# Nanobody mutations against a bacterial cupin type-2 domain-containing protein

The nanobody covers a mixed surface on its target, a bacterial cupin type-2 domain-containing protein. Strands supply a glutamate and two arginines, while loops present tryptophan, phenylalanine, leucine and several small residues.

Target sequence: MRTTGADPGFPDAEAYAAETARHAAGERVDLQAEQAAVTAAYRNQVMLDFNDHCLRLAVFEGAYRWHRHPDSDELFVVVEGEMEIELAGHAPVRLGPGQAFVVVANTVHRTRGLGRTVNLTCEKQAARTEFLEGPGP

Starting nanobody sequence: EVQLVESGGGVVQPGGSLRLSCAASGSFSGLNEMAWYRQAPGKQRELVALIFDSGDTLSADSVKGRFTISRVNAKDTVYLQMNSLRPEDTALYYCYMLRMRDSSSRDYWGQGTLVTVSS

In silico complex, binder last:
């Protein structure tokens, strides 16, 4: 693992916030085609913007870092596979395909794919990320 | 392979204390997070407390001020000091370790140690 700002497989907070949409408004997006093309162990990309929010497509397996977004709720929708959302202080939430959950702003949480998992997230554009652990490996 | 072995569970009266321990053995590298999770009958497994390699900790609101996670320097052993125990703390307590490397991670779980809080 790398220090803050330079994780080769996971974005740092600045890279996460700076990512822009792959597709313009008015353009049809085929999310199944997009996810099927991902062969890497981890991919998280902003697909499109709407209002002051963005839609991200994530493909992953295993646990992510504990973090929070102080300035945005985060909606999760699972497309494929199963994931668990662990919420600091609360019972975990398990999501399968077609299931959704909103993590409210400033809630410390982490996600874990229970196999290859594809989910969508919706949150404010340029959402800030605060990681709980240090710079990481 | 990493193996996690818990100990210290038992039966205790409300208001009592217990100290759980977990020893990690085997060969591993990468970032480690060690934690205690619990699962009460009929409920989902939930995080109780964790400790990062940095020494920083996170714990569930329901145990804040009552449970303390700690780690022995230079050893992969983690403890959970449980004070002011309540009946709702009754659960199977699992030791957990997370290794993260590049863009992947791997979980390791112990077999669990039972804590029963009852009069």
């Amino acid at each position: 693992m790398r220090t803050t700002g330079a994780d080769p497989g996971f974005p740092d907070a600045e890279a996460y916030a700076a990512e822009t949409a792959r597709h313009a408004a008015g353009e049809r997006v085929d999310l199944q085609a997009e996810q099927a093309a991902v062969t890497a162990a981890y991919r998280n990309q902003v697909m499109l913007d709407f209002n002051d929010h963005c839609l991200r497509l994530a493909v992953f397996e295993g646990a992510y870092r504990w973090h929070r977004h102080p300035d945005s709720d985060e909606l999760f929708v699972v497309v494929e596979g199963e994931m668990e959302i662990e919420l600091a202080g609360h019972a975990p939430v398990r999501l399968g395909p077609g299931q959704a959950f909103v993590v409210v702003a400033n809630t410390v949480h982490r996600t874990r794919g229970l196999g290859r998992t594809v989910n969508l997230t919706c949150e404010k554009q340029a959402a800030r990320t605060e990681f709980l652990e240090g710079p990481g490996p | 392979e990493v193996q996690l072995v818990e100990s210290g569970g038992g039966v205790v009266q409300p208001g009592g204390s217990l100290r759980l321990s977990c020893a990690a053995s085997g060969s591993f590298s990468g970032l480690n997070e060690m934690a205690w999770y619990r699962q009460a009958p009929g409920k989902q497994r939930e995080l109780v407390a964790l400790i990062f390699d940095s020494g920083d900790t996170l714990s569930a609101d329901s145990v804040k001020g009552r449970f303390t996670i700690s780690r022995v320097n230079a050893k992969d052993t983690v403890y959970l000091q449980m004070n002011s125990l309540r009946p709702e703390d009754t659960a199977l307590y699992y030791c957990y370790m997370l290794r993260m490397r590049d863009s992947s991670s791997r979980d390791y779980w112990g077999q669990g140690t039972l804590v029963t809080v009852s009069s």

Numbering is sequential along each chain and follows no antibody scheme. At the start, binder Leu47, Leu50, Phe52 and Leu58 gather around target Trp66, while binder Glu33 and Asp107 form salt bridges with target Arg110 and Arg112, respectively. All structures and binding changes here are computed predictions, with nothing measured in the lab. Each mutant is built on the running best and compared with it.

1. With leucine 50 to tryptophan and aspartate 102 to methionine, predicted binding appears greatly diminished. Beforehand, binder Leu50 in CDR2 rests against target Trp66, and binder Asp102 in CDR3 only grazes target Phe10. The mutant cannot be placed reliably on the target. A bulky indole may crowd Trp66, but the effects of the two mutations cannot be separated.

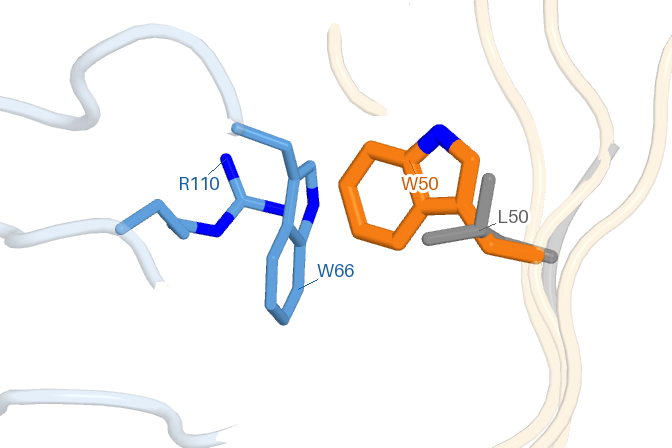
Leucine 50 to tryptophan is overlaid on the earlier pose near target Trp66 and Arg110, with the old side chain gray, the new one orange and target residues blue. Only one of the repeated predictions is pictured each time, with dashes for its possible hydrogen bonds; only those that persist from model to model count as bonds in the text.

2. Given aspartate 56 to methionine, the mutant is expected to surpass the running best in binding. The CDR2 aspartate hardly reaches target Leu132, whereas methionine packs against it, plausibly because a flexible nonpolar chain suits leucine better than a carboxylate does. Binder Leu47 also gains contact with target Ala88 and a backbone hydrogen bond with target Gly89. Met56 is carried forward.

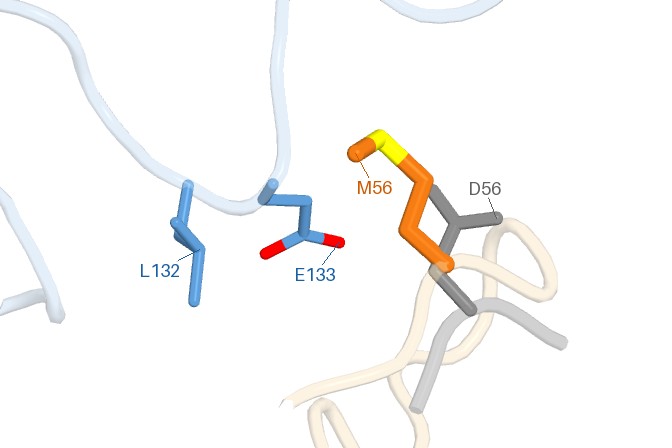
Aspartate 56 to methionine is shown with target Leu132 and Glu133.

3. Changing serine 103 to aspartate and arginine 106 to glycine reduces predicted affinity. In CDR3, Ser103 hydrogen-bonds to target Asp7 and lies against Gly9, Phe10 and Tyr42. Its replacement only skims target Pro8, Gly9 and Phe10, perhaps repelled by Asp7. Binder position 106 has no consistent contact either way, though glycine could loosen the loop. Binder Leu47 also loses its new contacts.

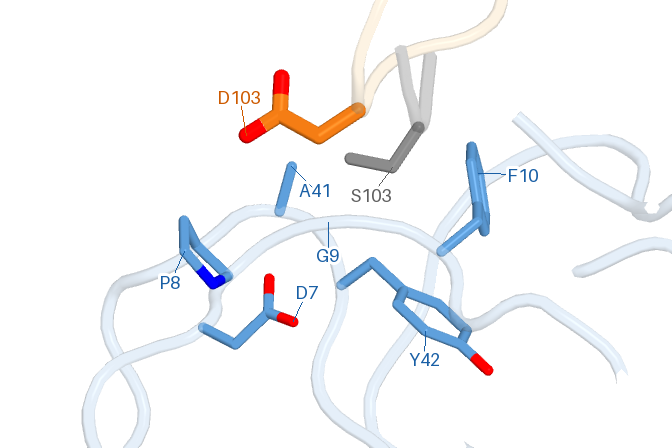
Serine 103 to aspartate is shown with target Asp7, Gly9, Phe10 and Tyr42.

4. In the presence of serine 59 to lysine and serine 105 to tyrosine, modelled binding appears sharply diminished. Binder Ser59 in CDR2 only brushes target Ala88, but Ser105 in CDR3 hydrogen-bonds to the backbone of target Ala63. No dependable complex emerges for the mutant. Tyrosine may be too long to place its hydroxyl where serine does, although the lysine could also contribute.

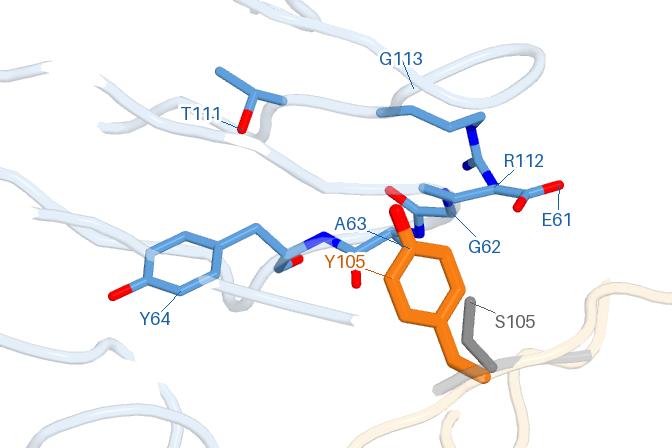
Serine 105 to tyrosine is overlaid on the earlier pose near target Glu61, Ala63, Tyr64 and Arg112.

5. Given tyrosine 96 to tryptophan and serine 105 to tyrosine, the mutant is expected to fall far short of the running best. The original CDR3 residues hydrogen-bond to target Arg112 and the Ala63 backbone, respectively, and the mutant's placement is uncertain. Two large losses now share binder Tyr105, which casts suspicion on that ring without isolating it.

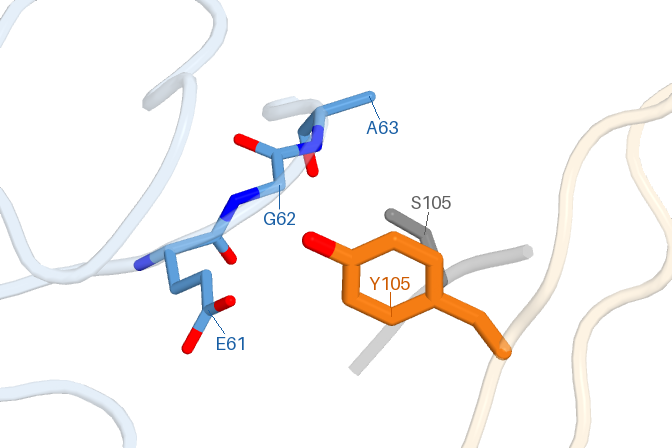
Serine 105 to tyrosine is superimposed on the earlier pose beside target Glu61, Gly62 and Ala63.

6. The methionine 100 to phenylalanine substitution reduces predicted affinity. Both side chains at this CDR3 position lie against target Phe10, Tyr64 and Arg65, so the local contacts do not explain the decline. Farther away, binder Gln44 loses target Ala91, and binder Leu47 loses target Ala88 and Gly89, which may reflect a shift in how the nanobody sits.

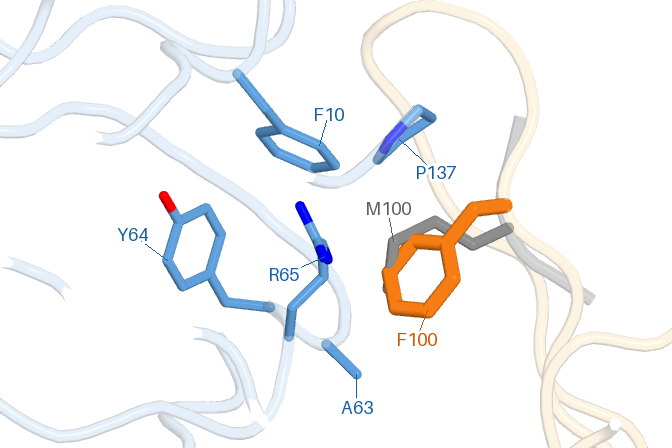
Methionine 100 to phenylalanine is shown with target Phe10, Tyr64 and Arg65.

7. With glutamate 33 to aspartate and leucine 58 to phenylalanine, predicted binding appears much diminished. Binder Glu33 in CDR1 pairs with target Arg110, while Leu58 in CDR2 nestles among target Trp66, Ala88, Val108 and Leu132. The mutant has no trustworthy binding geometry. Charge and hydrophobicity are conserved, so the likely problem is shape: a shorter acid, a wider ring, or both.

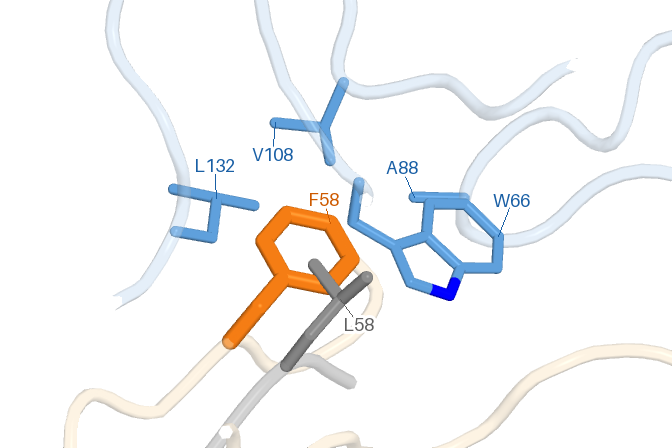
Leucine 58 to phenylalanine is shown with target Trp66, Ala88, Val108 and Leu132.

8. Given leucine 58 to valine and aspartate 107 to glutamine, the mutant is expected to bind far less well than the running best. Its contacts cannot be assigned with confidence. Valine may be too short to fill the nonpolar site of binder Leu58, and neutral glutamine cannot reproduce the salt bridge from Asp107 in CDR3 to target Arg112. Either could account for the loss.

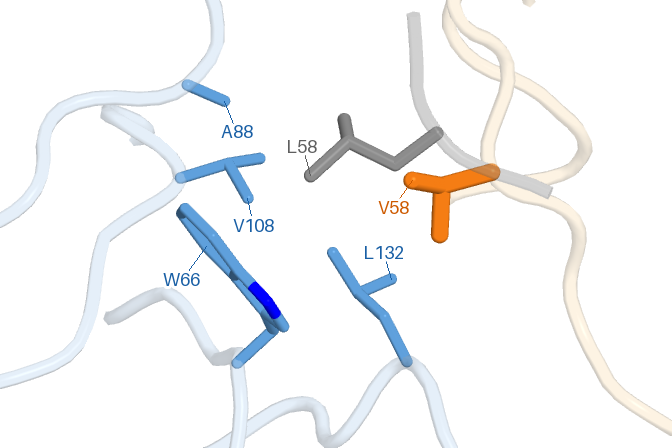
Leucine 58 to valine is shown with target Trp66, Ala88, Val108 and Leu132.

9. Changing serine 103 to glycine and serine 105 to glutamate greatly reduces computed affinity. Binder Gly103 lacks the hydrogen bond to target Asp7 and only grazes Gly9 and Phe10. Binder Glu105 leans on target Phe10 in place of serine's bond to the Ala63 backbone, and binder Leu47 again loses target Ala88 and Gly89. Removing both hydroxyls probably leaves CDR3 poorly anchored, despite a new hydrogen bond from binder Tyr37 to target Arg112.

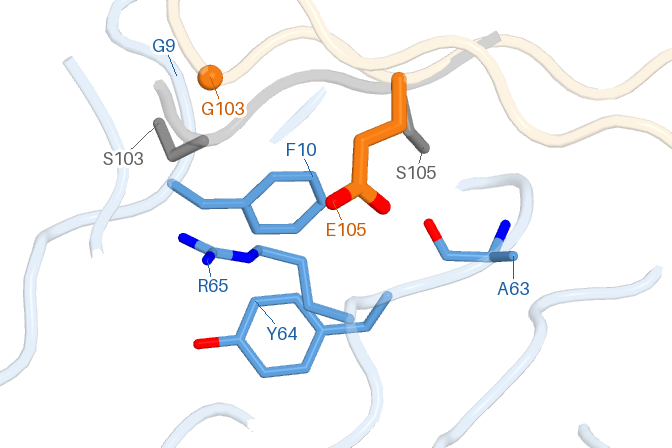
Serine 103 to glycine and serine 105 to glutamate are shown near target Gly9, Phe10 and Ala63, with the old binder overlaid on the new pose.

10. In the presence of glutamate 33 to tyrosine and leucine 58 to tyrosine, modelled binding appears severely diminished. No convincing placement is found for this mutant. The first mutation removes the charge that pairs with target Arg110, and the second puts a large ring with a polar tip where leucine fits beside target Trp66. Both are plausible causes.

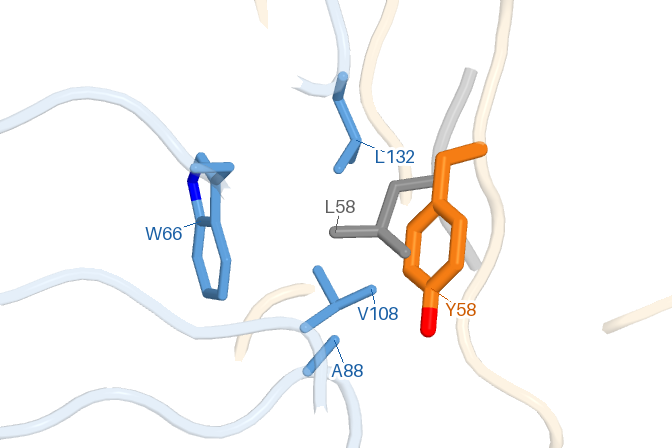
Leucine 58 to tyrosine is shown with target Trp66, Ala88, Val108 and Leu132.

11. Given leucine 58 to glutamate, the mutant is expected to fall far below the running best in binding. Leucine's packing against target Trp66, Ala88, Val108 and Leu132 gives way to an uncertain complex. This single mutation isolates binder position 58, where burying a carboxylate among nonpolar side chains is probably costly.

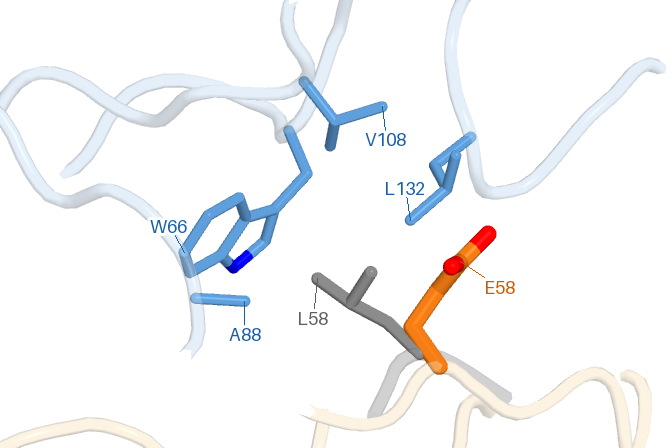
Leucine 58 to glutamate is overlaid on the earlier pose among target Trp66, Ala88, Val108 and Leu132.

12. The leucine 58 to serine substitution sharply reduces predicted affinity. The nanobody again lacks a reliable position on the target. Serine is small and uncharged, so neither crowding nor charge alone explains the losses at this position. A reading that fits every replacement is that the patch around target Trp66 and Val108 needs both the hydrophobicity and the shape of leucine.

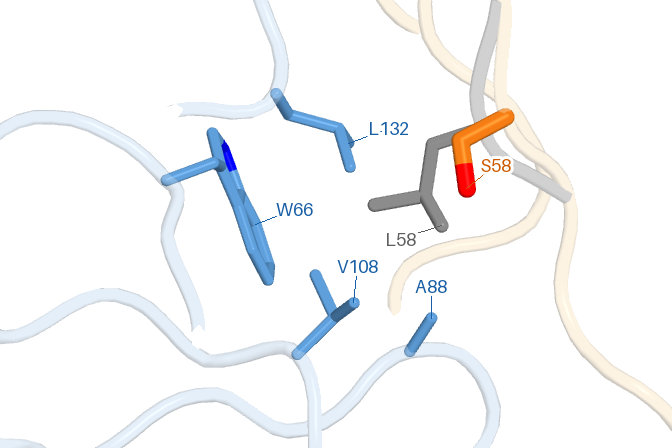
Leucine 58 to serine is overlaid on the earlier pose among target Trp66, Ala88, Val108 and Leu132.

13. With aspartate 53 to arginine and serine 104 to methionine, predicted binding appears enhanced. Neither original residue keeps a steady hold on the target. Arg53 in CDR2 now lightly touches target Glu133, Gly136 and Pro137, binder Ser54 gains a hydrogen bond to Glu133, and Met104 in CDR3 settles against target Ala41. Better charge matching, added nonpolar contact, or both may help. Binder Gln44 loses target Ala91 and binder Leu47 loses target Ala88 and Gly89, so those contacts seem dispensable. Both mutations are carried forward.

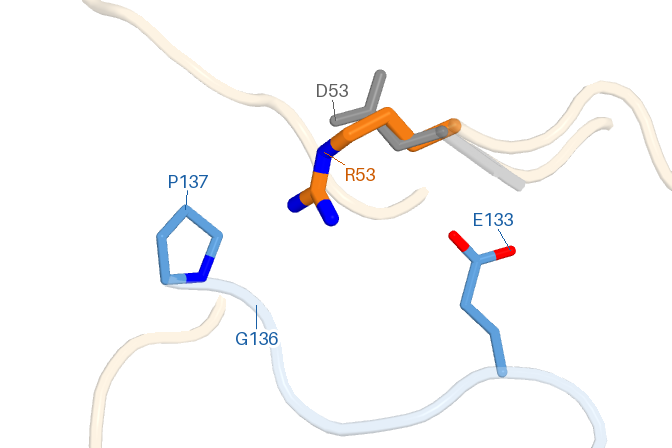
Aspartate 53 to arginine is shown with target Glu133, Gly136 and Pro137.

14. Given methionine 100 to phenylalanine and arginine 101 to glycine, the mutant is expected to surpass the running best in binding. Binder Phe100 retains target Tyr64 and Arg65 but gives up Phe10. Binder Gly101 brushes that residue, whereas arginine has no lasting contact, and binder Ser103 loses its packing against target Gly9. These contacts do not explain the gain. Since Phe100 alone is unfavorable in mutant 6, glycine's flexibility or the Arg53 and Met104 background may matter. Both mutations are kept.

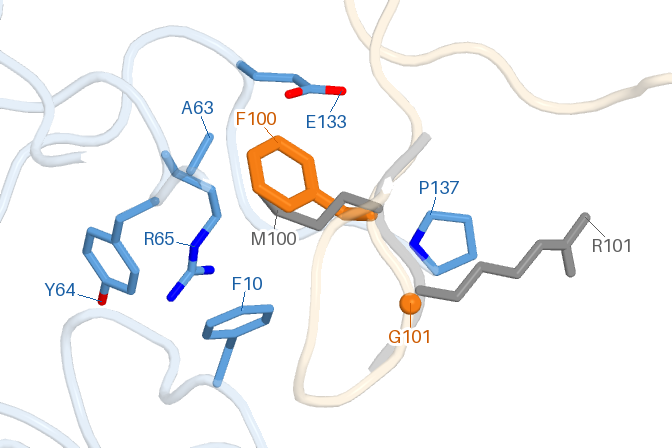
Methionine 100 to phenylalanine and arginine 101 to glycine are shown with target Phe10, Tyr64 and Arg65.

15. Changing leucine 31 to isoleucine and methionine 56 to asparagine is roughly neutral for predicted affinity. Position 31 in CDR1 makes no persistent contact with either side chain. Binder Asn56 trades methionine's packing against target Leu132 for a light touch on Leu132 and Glu133. The gain in mutant 2 may therefore owe something to removing a negative charge near target Glu133, although the background differs here. Neither mutation is kept.

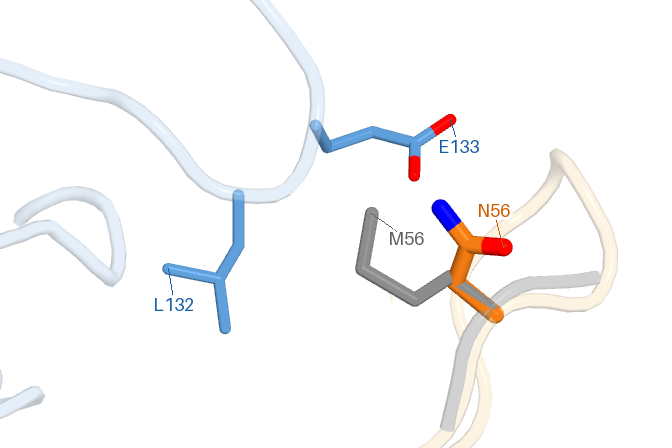
Methionine 56 to asparagine is shown with target Leu132 and Glu133.

The best design overall is mutant 14, which carries Arg53, Met56, Phe100, Gly101 and Met104. Its interface is modelled with confidence, and it is predicted to bind far better than the starting nanobody.

Its sequence: EVQLVESGGGVVQPGGSLRLSCAASGSFSGLNEMAWYRQAPGKQRELVALIFRSGMTLSADSVKGRFTISRVNAKDTVYLQMNSLRPEDTALYYCYMLRFGDSMSRDYWGQGTLVTVSS

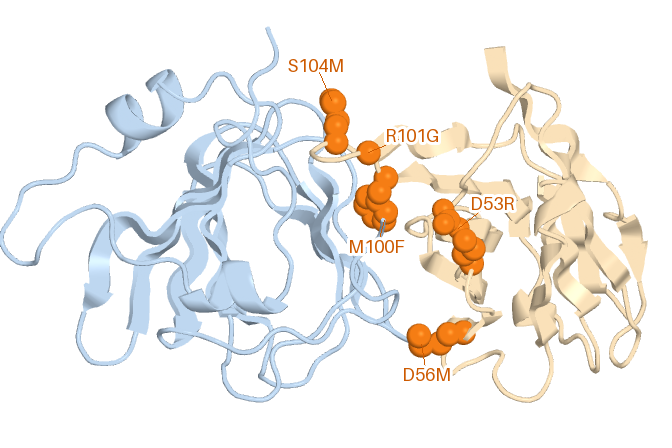
The whole final complex is shown with the target pale blue, the binder pale orange and the side chains that differ from the start as orange spheres.

The predictions favor a binder that surrounds target Trp66 with nonpolar side chains: Leu47, Leu50, Phe52 and Leu58. The evidence is firmest for Leu58, where glutamate or serine alone causes a large predicted loss. Around this core, the favored binder keeps acidic Glu33 and Asp107 opposite target Arg110 and Arg112, hydrogen-bonding Tyr37 and Tyr96 beside target Arg112, and small hydroxyl side chains at 103 and 105, the latter bonded to the target's Ala63 backbone. Support for these comes from modelled contacts and paired mutations only.

Predicted gains come from around that core, with acids removed from binder positions 53 and 56 near target Glu133, methionine at 104 against target Ala41, and Phe100 together with Gly101. The predictions argue against polar residues at binder position 58 and, less directly, against resizing Leu58, placing large rings at 50 or 105, adding acids at 103 or 105, or disturbing either salt bridge.